Shaping a nanobody against the endodeoxyribonuclease RusA

The target is RusA from Micrococcales: MKVDFLIPQAMILTSNQRLNPHVKAKKTKALRQLAESESRGLRGPTPCRVIAWLGFQDRRRRDAPNWWPTIKALIDGMVDAGVWEDDNSTIIQGPDHRILDYRCQKGHVYVSIEIGPPEPARSSFLEHAKS

The starting binder is a nanobody of 121 residues: QVQLVESGGGLVQAGGSLRLSCAASGFTYIVWRMEWYRQAPGKEREGVASISPFGHGTRYADSVKGRFTISRDNAKNTVYLQMNSLKPEDTAVYYCNVLELSIDTGLESYWGQGTQVTVSA

Structure prediction before any mutation:
Amino acid sequence: MKVDFLIPQAMILTSNQRLNPHVKAKKTKALRQLAESESRGLRGPTPCRVIAWLGFQDRRRRDAPNWWPTIKALIDGMVDAGVWEDDNSTIIQGPDHRILDYRCQKGHVYVSIEIGPPEPARSSFLEHAKS
Amino acid sequence: QVQLVESGGGLVQAGGSLRLSCAASGFTYIVWRMEWYRQAPGKEREGVASISPFGHGTRYADSVKGRFTISRDNAKNTVYLQMNSLKPEDTAVYYCNVLELSIDTGLESYWGQGTQVTVSA
């Protein structure tokens, strides 16, 4: 299943930003509330694999993990919505951060949180079925 | 300032159809989840349909599933509600709602003034 977000650039958090802690806290809270609202009534598998897909307004080269603070806020909001059960039953592989070959609307970042079954152990796994 | 203008309401016989529109303007940021609510006399406002920014995250109240379809035209910042197989219990004021993400207050909810839908037997 997937949960999609189109986030204004002004609300994006990255690892390399230098923000006033109060501003960072406000953005984190807003993103968490957004994800809770978008995830209301959804239930993901446990255990699961999570991939965070990032789409930008252009095709400039980017380090996808730099967006982890945004992705974490969104995942925390999904937890608040109950997408996953309680802590002792939830095993989340990832999230893996990937960039889409996709141009989103100017002034925004597209984020898609993909939730699927966990990757099986290598010995029970077709060698050519690799993400 | 955010402005929402609903249109397309009216009187229709049971089994008929209406298409509601909600045009949105005045956003500081592009606003993305758009929703339809309704309120019948003496009842609380209830959610009817909801659509994500890309138009593929749709949700419906159980009472309207298979009869109502939400869609959007992002070039016009407009959301539509196609209402088919209308029933007298669909009689209500229909409200458009939009969510805007704000740094200071988080999600902000903006409402239109509503459009009356009346379904006669």
């Amino acid at each position: 299943m997937k949960v999609d977000f189109l986030i204004p650039q002004a609300m994006i958090l990255t690892s390399n930003q230098r923000l006033n802690p109060h501003v960072k806290a406000k953005k984190t809270k807003a993103l968490r509330q957004l994800a809770e609202s978008e995830s209301r009534g959804l239930r993901g598998p446990t255990p699961c694999r999570v991939i965070a897909w990032l789409g930008f307004q252009d095709r400039r080269r980017r380090d996808a993990p730099n967006w982890w603070p945004t992705i974490k806020a969104l995942i925390d909001g999904m937890v608040d919505a109950g997408v996953w059960e309680d802590d002792n039953s939830t095993i989340i592989q990832g999230p893996d951060h990937r960039i889409l070959d996709y141009r989103c609307q100017k002034g925004h970042v597209y984020v898609s949180i993909e939730i699927g079954p966990p990757e099986p152990a290598r010995s029970s796994f077709l060698e050519h079925a690799k993400s | 300032q955010v402005q929402l203008v609903e249109s397309g309401g009216g009187l229709v016989q049971a089994g008929g159809s209406l298409r509601l529109s909600c045009a949105a303007s005045g956003f500081t940021y592009i606003v993305w989840r758009m929703e339809w609510y309704r309120q019948a006399p003496g009842k609380e406002r209830e959610g009817v349909a909801s659509i994500s920014p890309f138009g593929h995250g749709t949700r419906y109240a159980d009472s309207v599933k298979g009869r109502f379809t939400i869609s959007r035209d992002n070039a016009k910042n407009t959301v539509y509600l196609q209402m088919n197989s209308l029933k007298p219990e669909d009689t209500a004021v229909y409200y458009c709602n939009v969510l805007e993400l704000s740094i200071d207050t988080g999600l902000e909810s903006y409402w239109g003034q509503g459009t009356q839908v009346t379904v006669s037997a």

The site spans helix and strand. In the starting model, the binder's CDR3 loop lies against a helical surface that offers nonpolar Met11, Ala30 and Leu34, with Lys26 and Lys27 alongside. CDR1 and CDR2 meet the target's strand residues Asp4, Leu6 and Pro8, and also reach its helical Glu38. Numbering runs sequentially along each chain and follows no antibody scheme.

Nothing here is measured in a lab: every structure and every outcome is a computed prediction. Each step makes one replacement in the parent sequence, meaning the best design so far.

The first step is L101V in CDR3, and the predicted association with the target deteriorates. In the parent sequence, binder Leu101 rests against target Met11, Ala30 and Leu34. The variant has no reliable bound position. Valine is also nonpolar, but it is shorter and branches nearer the backbone, so it may fail to fill the same space.

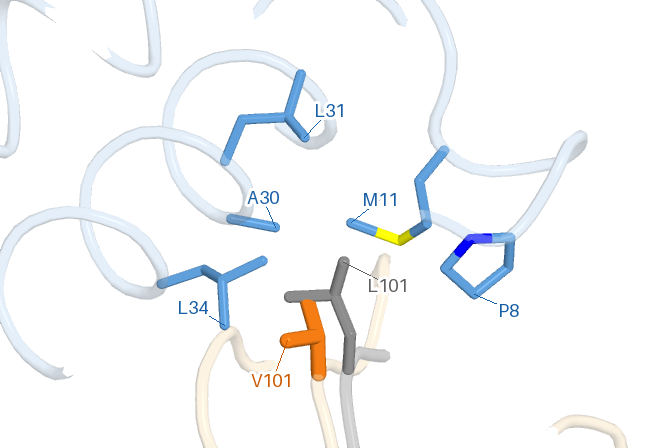
L101V, with the old side chain in gray, the new one in orange, and target residues including Met11, Ala30 and Leu34 in blue. Here and below, any dashes link polar atoms that lie close in one sampled model; the text counts only contacts that most of the models share.

F54Y in CDR2 is predicted to be unfavorable. Binder Phe54 sits against target Leu6, Tyr102 and Tyr110, and with tyrosine the model cannot place the nanobody with confidence. The only addition is a hydroxyl, which needs room and a hydrogen-bonding partner, and may lack one or both here.

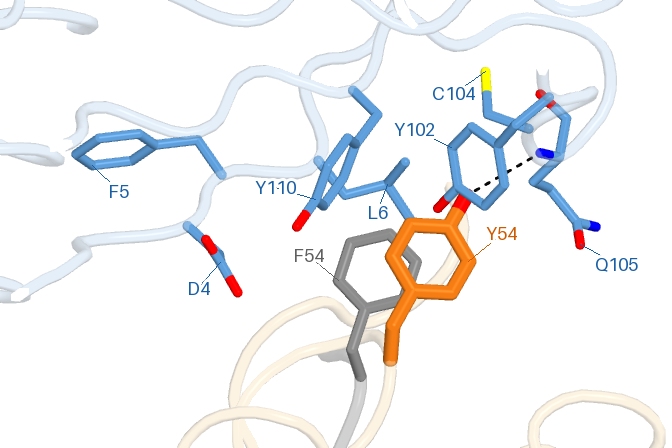
F54Y among target residues including Leu6, Tyr102 and Tyr110.

Next comes L107W in CDR3, which greatly helps modelled binding. Binder Leu107 touches target Leu34, whereas the tryptophan lies against Gln33 and Ser37. These residues are about a helical turn apart, a span that a broad indole ring plausibly suits.

The whole nanobody shifts as well. Its Val31 now meets target Pro8, and its Ser52 forms a hydrogen bond to target Glu38. In exchange, binder Phe54 leaves target Tyr110, while binder Arg33 gives up its packing and salt bridge with Glu38 and ends up near the like charge of target Arg40. The gain may therefore come from the new seating as much as from the ring itself. This variant becomes the parent sequence.

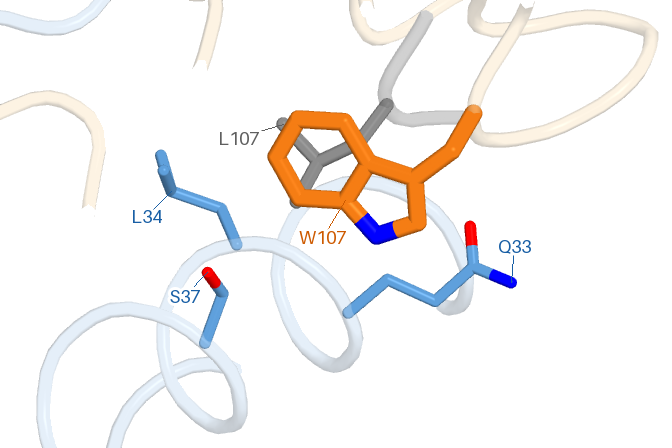
L107W beside target Gln33, Leu34 and Ser37.

With I103Q in CDR3, affinity is estimated to be far lower than that of the new parent sequence. Binder Ile103 nestles against target Ala10, Met11, Lys26 and Lys27, and the glutamine variant yields no dependable complex. Lysines are charged only at their tips, and their long carbon stems can form part of a nonpolar surface. A polar amide is probably a poor match for such a patch.

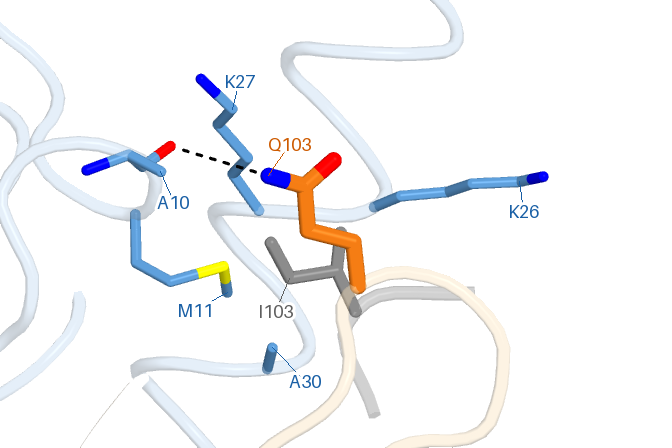
I103Q with target Ala10, Met11, Lys26, Lys27 and Ala30.

After L101Y, computed binding moves sharply downward. Binder Leu101 still contacts target Met11, Ala30 and Leu34 in the shifted arrangement, and with tyrosine the placement becomes uncertain. A large ring with a polar tip may crowd this spot. Together with the earlier valine, this suggests that leucine's size and shape matter along with its greasiness.

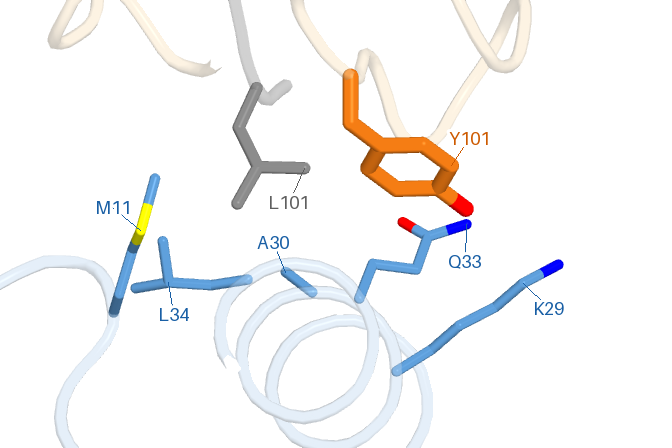
L101Y laid onto the parent's pose, near target Met11, Ala30, Gln33 and Leu34.

Variant I30D, in CDR1, has much lower predicted affinity than the parent sequence. Binder Ile30 leans on target Leu6 and His108, and no convincing bound arrangement emerges with aspartate. The replacement both removes packing and adds a negative charge, which may be costly to hold at the interface. This step alone cannot separate the two effects.

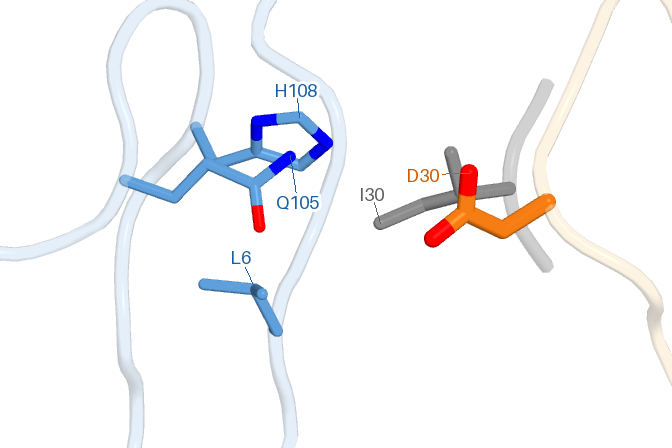
I30D laid onto the parent's pose, with target Leu6, Gln105 and His108.

With S52K in CDR2, the modelled association deteriorates severely. Binder Ser52 sits against target Glu38 and hydrogen-bonds to it. Lysine could in principle pair with that glutamate, yet the model finds no clear way to dock the variant. The likely difficulty is length, since a long side chain cannot easily stand in for a small hydroxyl at close range. The positive charge of target Arg40 is also nearby.

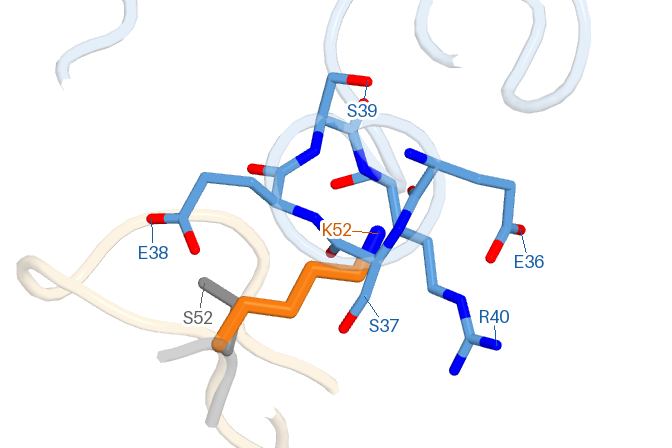
S52K superimposed on the parent's pose, near target Ser37, Glu38 and Arg40.

F54L is predicted to be strongly unfavorable. In the current parent sequence, binder Phe54 fits against target Phe5, Leu6, Leu34 and Glu38, and its backbone hydrogen-bonds to Glu38. Leucine keeps most of this but no longer reaches Leu34, and binder His56 loses its contact with target Val3. The ring appears to bridge the target's strand and helix in a way that the smaller side chain cannot.

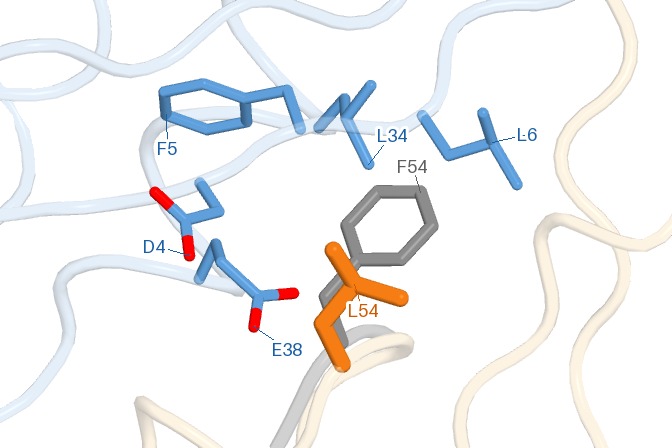
F54L with target Asp4, Phe5, Leu6, Leu34 and Glu38.

The next step is I103M, which neither clearly helps nor hurts predicted binding. Methionine holds on to target Met11 and Lys27, though it lacks isoleucine's contacts with Ala10 and Lys26. Set beside the glutamine result, this suggests that nonpolar character counts for more here than exact shape. With no clear gain, the parent sequence keeps Ile103.

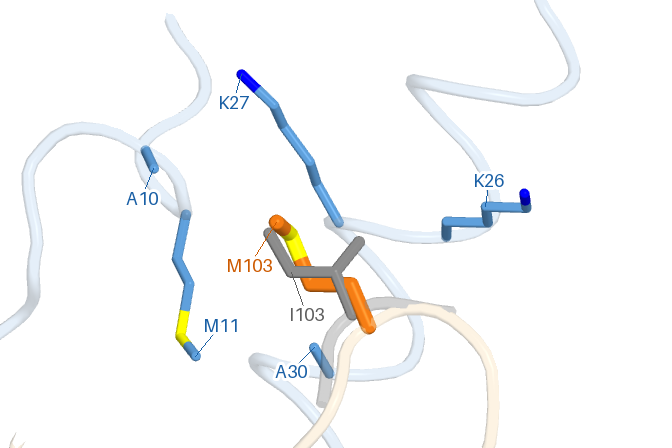
I103M with target Ala10, Met11, Lys26, Lys27 and Ala30.

For G55M in CDR2, affinity is estimated to be far below that of the parent sequence. Binder Gly55 hydrogen-bonds to target Glu38 through its backbone, and the methionine variant has no trustworthy position on the target. Glycine allows close approaches and backbone angles that other residues find difficult, so a side chain here may crowd the interface or bend the loop.

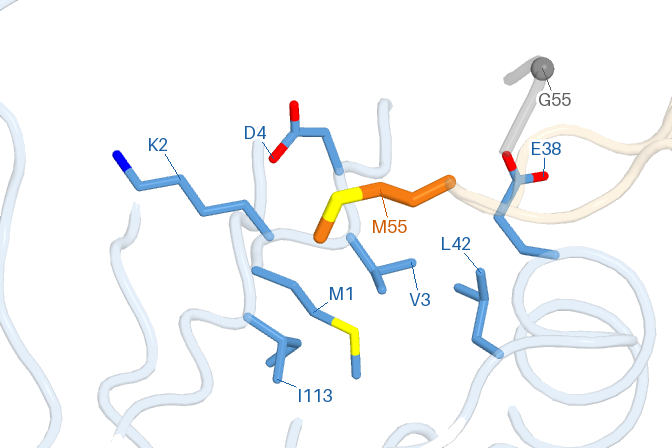
G55M laid onto the parent's pose, among target residues including Val3, Asp4, Glu38 and Leu42.

After V31A in CDR1, modelled binding moves steeply downward. Binder Val31 touches both Pro8 on the target's strand and Leu34 on its helix. With alanine, the model no longer settles on a complex. A lone methyl group is probably too small to cover the nonpolar surface between them.

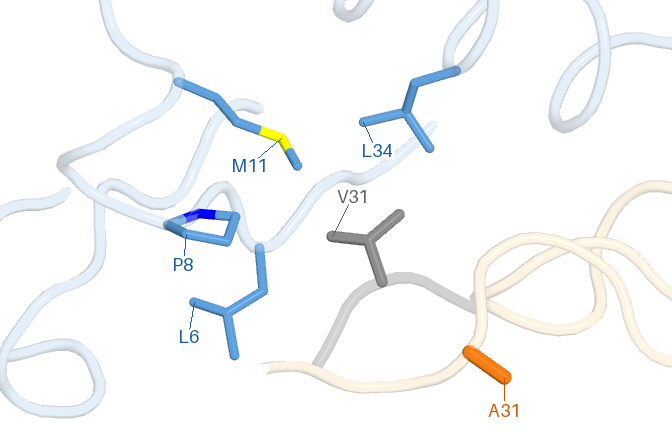
V31A superimposed on the parent's pose, with target Leu6, Pro8, Met11 and Leu34.

Variant I30S has higher predicted affinity than the parent sequence. Serine gives up isoleucine's packing against target Leu6 and His108 and makes no lasting contact of its own, but neighboring binder Val31 gains a contact with target Met11. A small, neutral residue may let CDR1 settle more favorably, although the contacts explain the gain only in part.

Since the isoleucine is dispensable, the earlier I30D result more likely reflects aspartate itself, perhaps its charge, than the lost packing. Ser30 is carried forward with Trp107 in the new parent sequence.

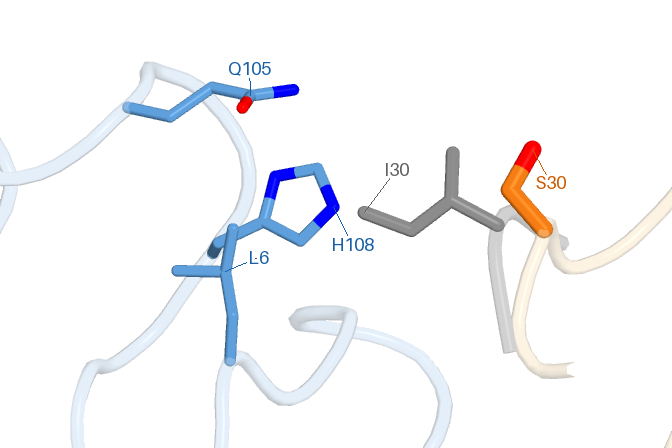
I30S with target Leu6, Gln105 and His108.

With W107M, the predicted association deteriorates greatly. Binder Trp107 covers target Gln33 and Ser37, and methionine leaves the docking in doubt. Both leucine and methionine fare much worse than tryptophan here, which points to a need for a broad, flat side chain.

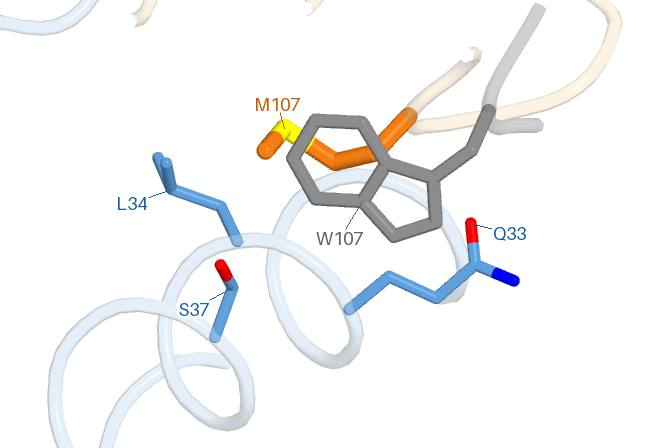
W107M beside target Gln33, Leu34 and Ser37.

F54R is computed to be highly unfavorable. Arginine forms a salt bridge with target Asp4, but loses phenylalanine's packing against Phe5, Leu6, Leu34 and Glu38, along with the backbone hydrogen bond. The nanobody moves, its Val31 parts from target Met11, and its His56 loses both its packing against Asp4 and a hydrogen bond to Glu38. The new charge pair seems a poor trade for a well-seated nonpolar ring.

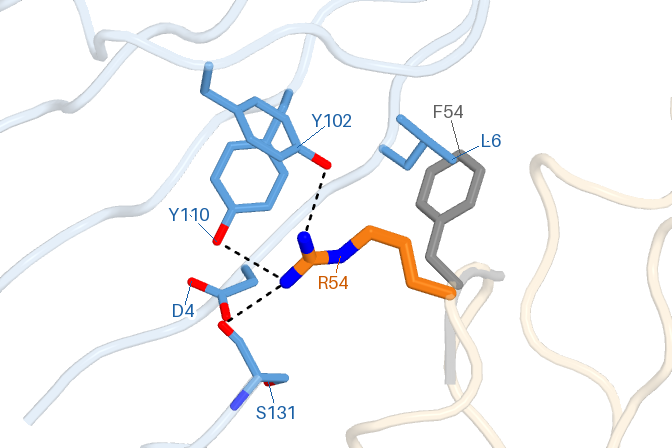
F54R with the parent laid onto the variant's pose, near target Asp4, Leu6, Tyr102 and Tyr110.

Then comes G55S, which badly hurts modelled binding. The backbone hydrogen bond from binder Gly55 to target Glu38 disappears, and serine finds no stable contact in its place. The effect reaches CDR1, where binder Tyr29 loses target Met11 and binder Val31 loses both Met11 and Leu34. With small serine and large methionine both costly, the loop probably depends on having no side chain at this position.

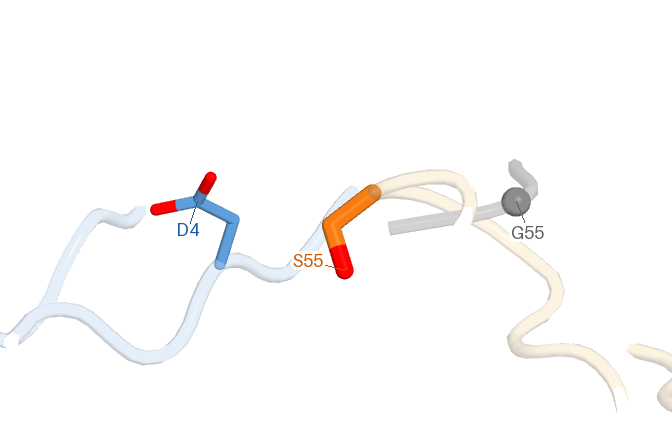
G55S with the parent laid onto the variant's pose, beside target Asp4.

The best design overall carries I30S and L107W. It has a confidently modelled interface and is predicted to bind far better than the starting nanobody.

Its sequence is: QVQLVESGGGLVQAGGSLRLSCAASGFTYSVWRMEWYRQAPGKEREGVASISPFGHGTRYADSVKGRFTISRDNAKNTVYLQMNSLKPEDTAVYYCNVLELSIDTGWESYWGQGTQVTVSA

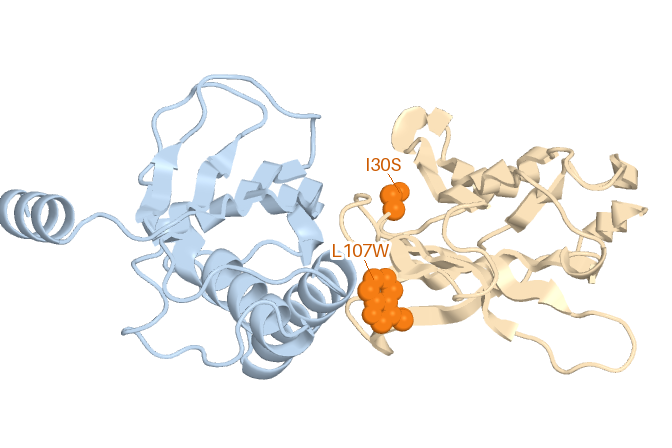
The whole final complex, with the target in pale blue, the binder in pale orange, and the I30S and L107W side chains as orange spheres.

The predictions favor a binder that covers the target's nonpolar surface around Met11 and Leu34 with closely fitted side chains. On the binder, that means valine at 31, leucine at 101 and a nonpolar residue such as isoleucine or methionine at 103. They also favor aromatic rings: phenylalanine at 54 to span strand and helix, and tryptophan at 107 to lie across target Gln33 and Ser37. At binder position 30, small neutral serine does best of those tried, even without a steady contact.

The polar side of the modelled interface centers on target Glu38, which hydrogen-bonds with binder Ser52 and the CDR2 stretch from Phe54 to Gly57, largely through the binder's backbone. Here the predictions favor keeping serine at 52 and glycine at 55. Binder His56 also bonds to the backbone of target Asp4, and binder Asp104 pairs with target Lys26, though neither binder position is varied. The changes to avoid, by these predictions, are trimming the fitted side chains at 31, 54, 101 and 107, adding polar groups at 54, 101 or 103, and introducing charges like those tried at 30, 52 and 54, even when an opposite charge lies close by.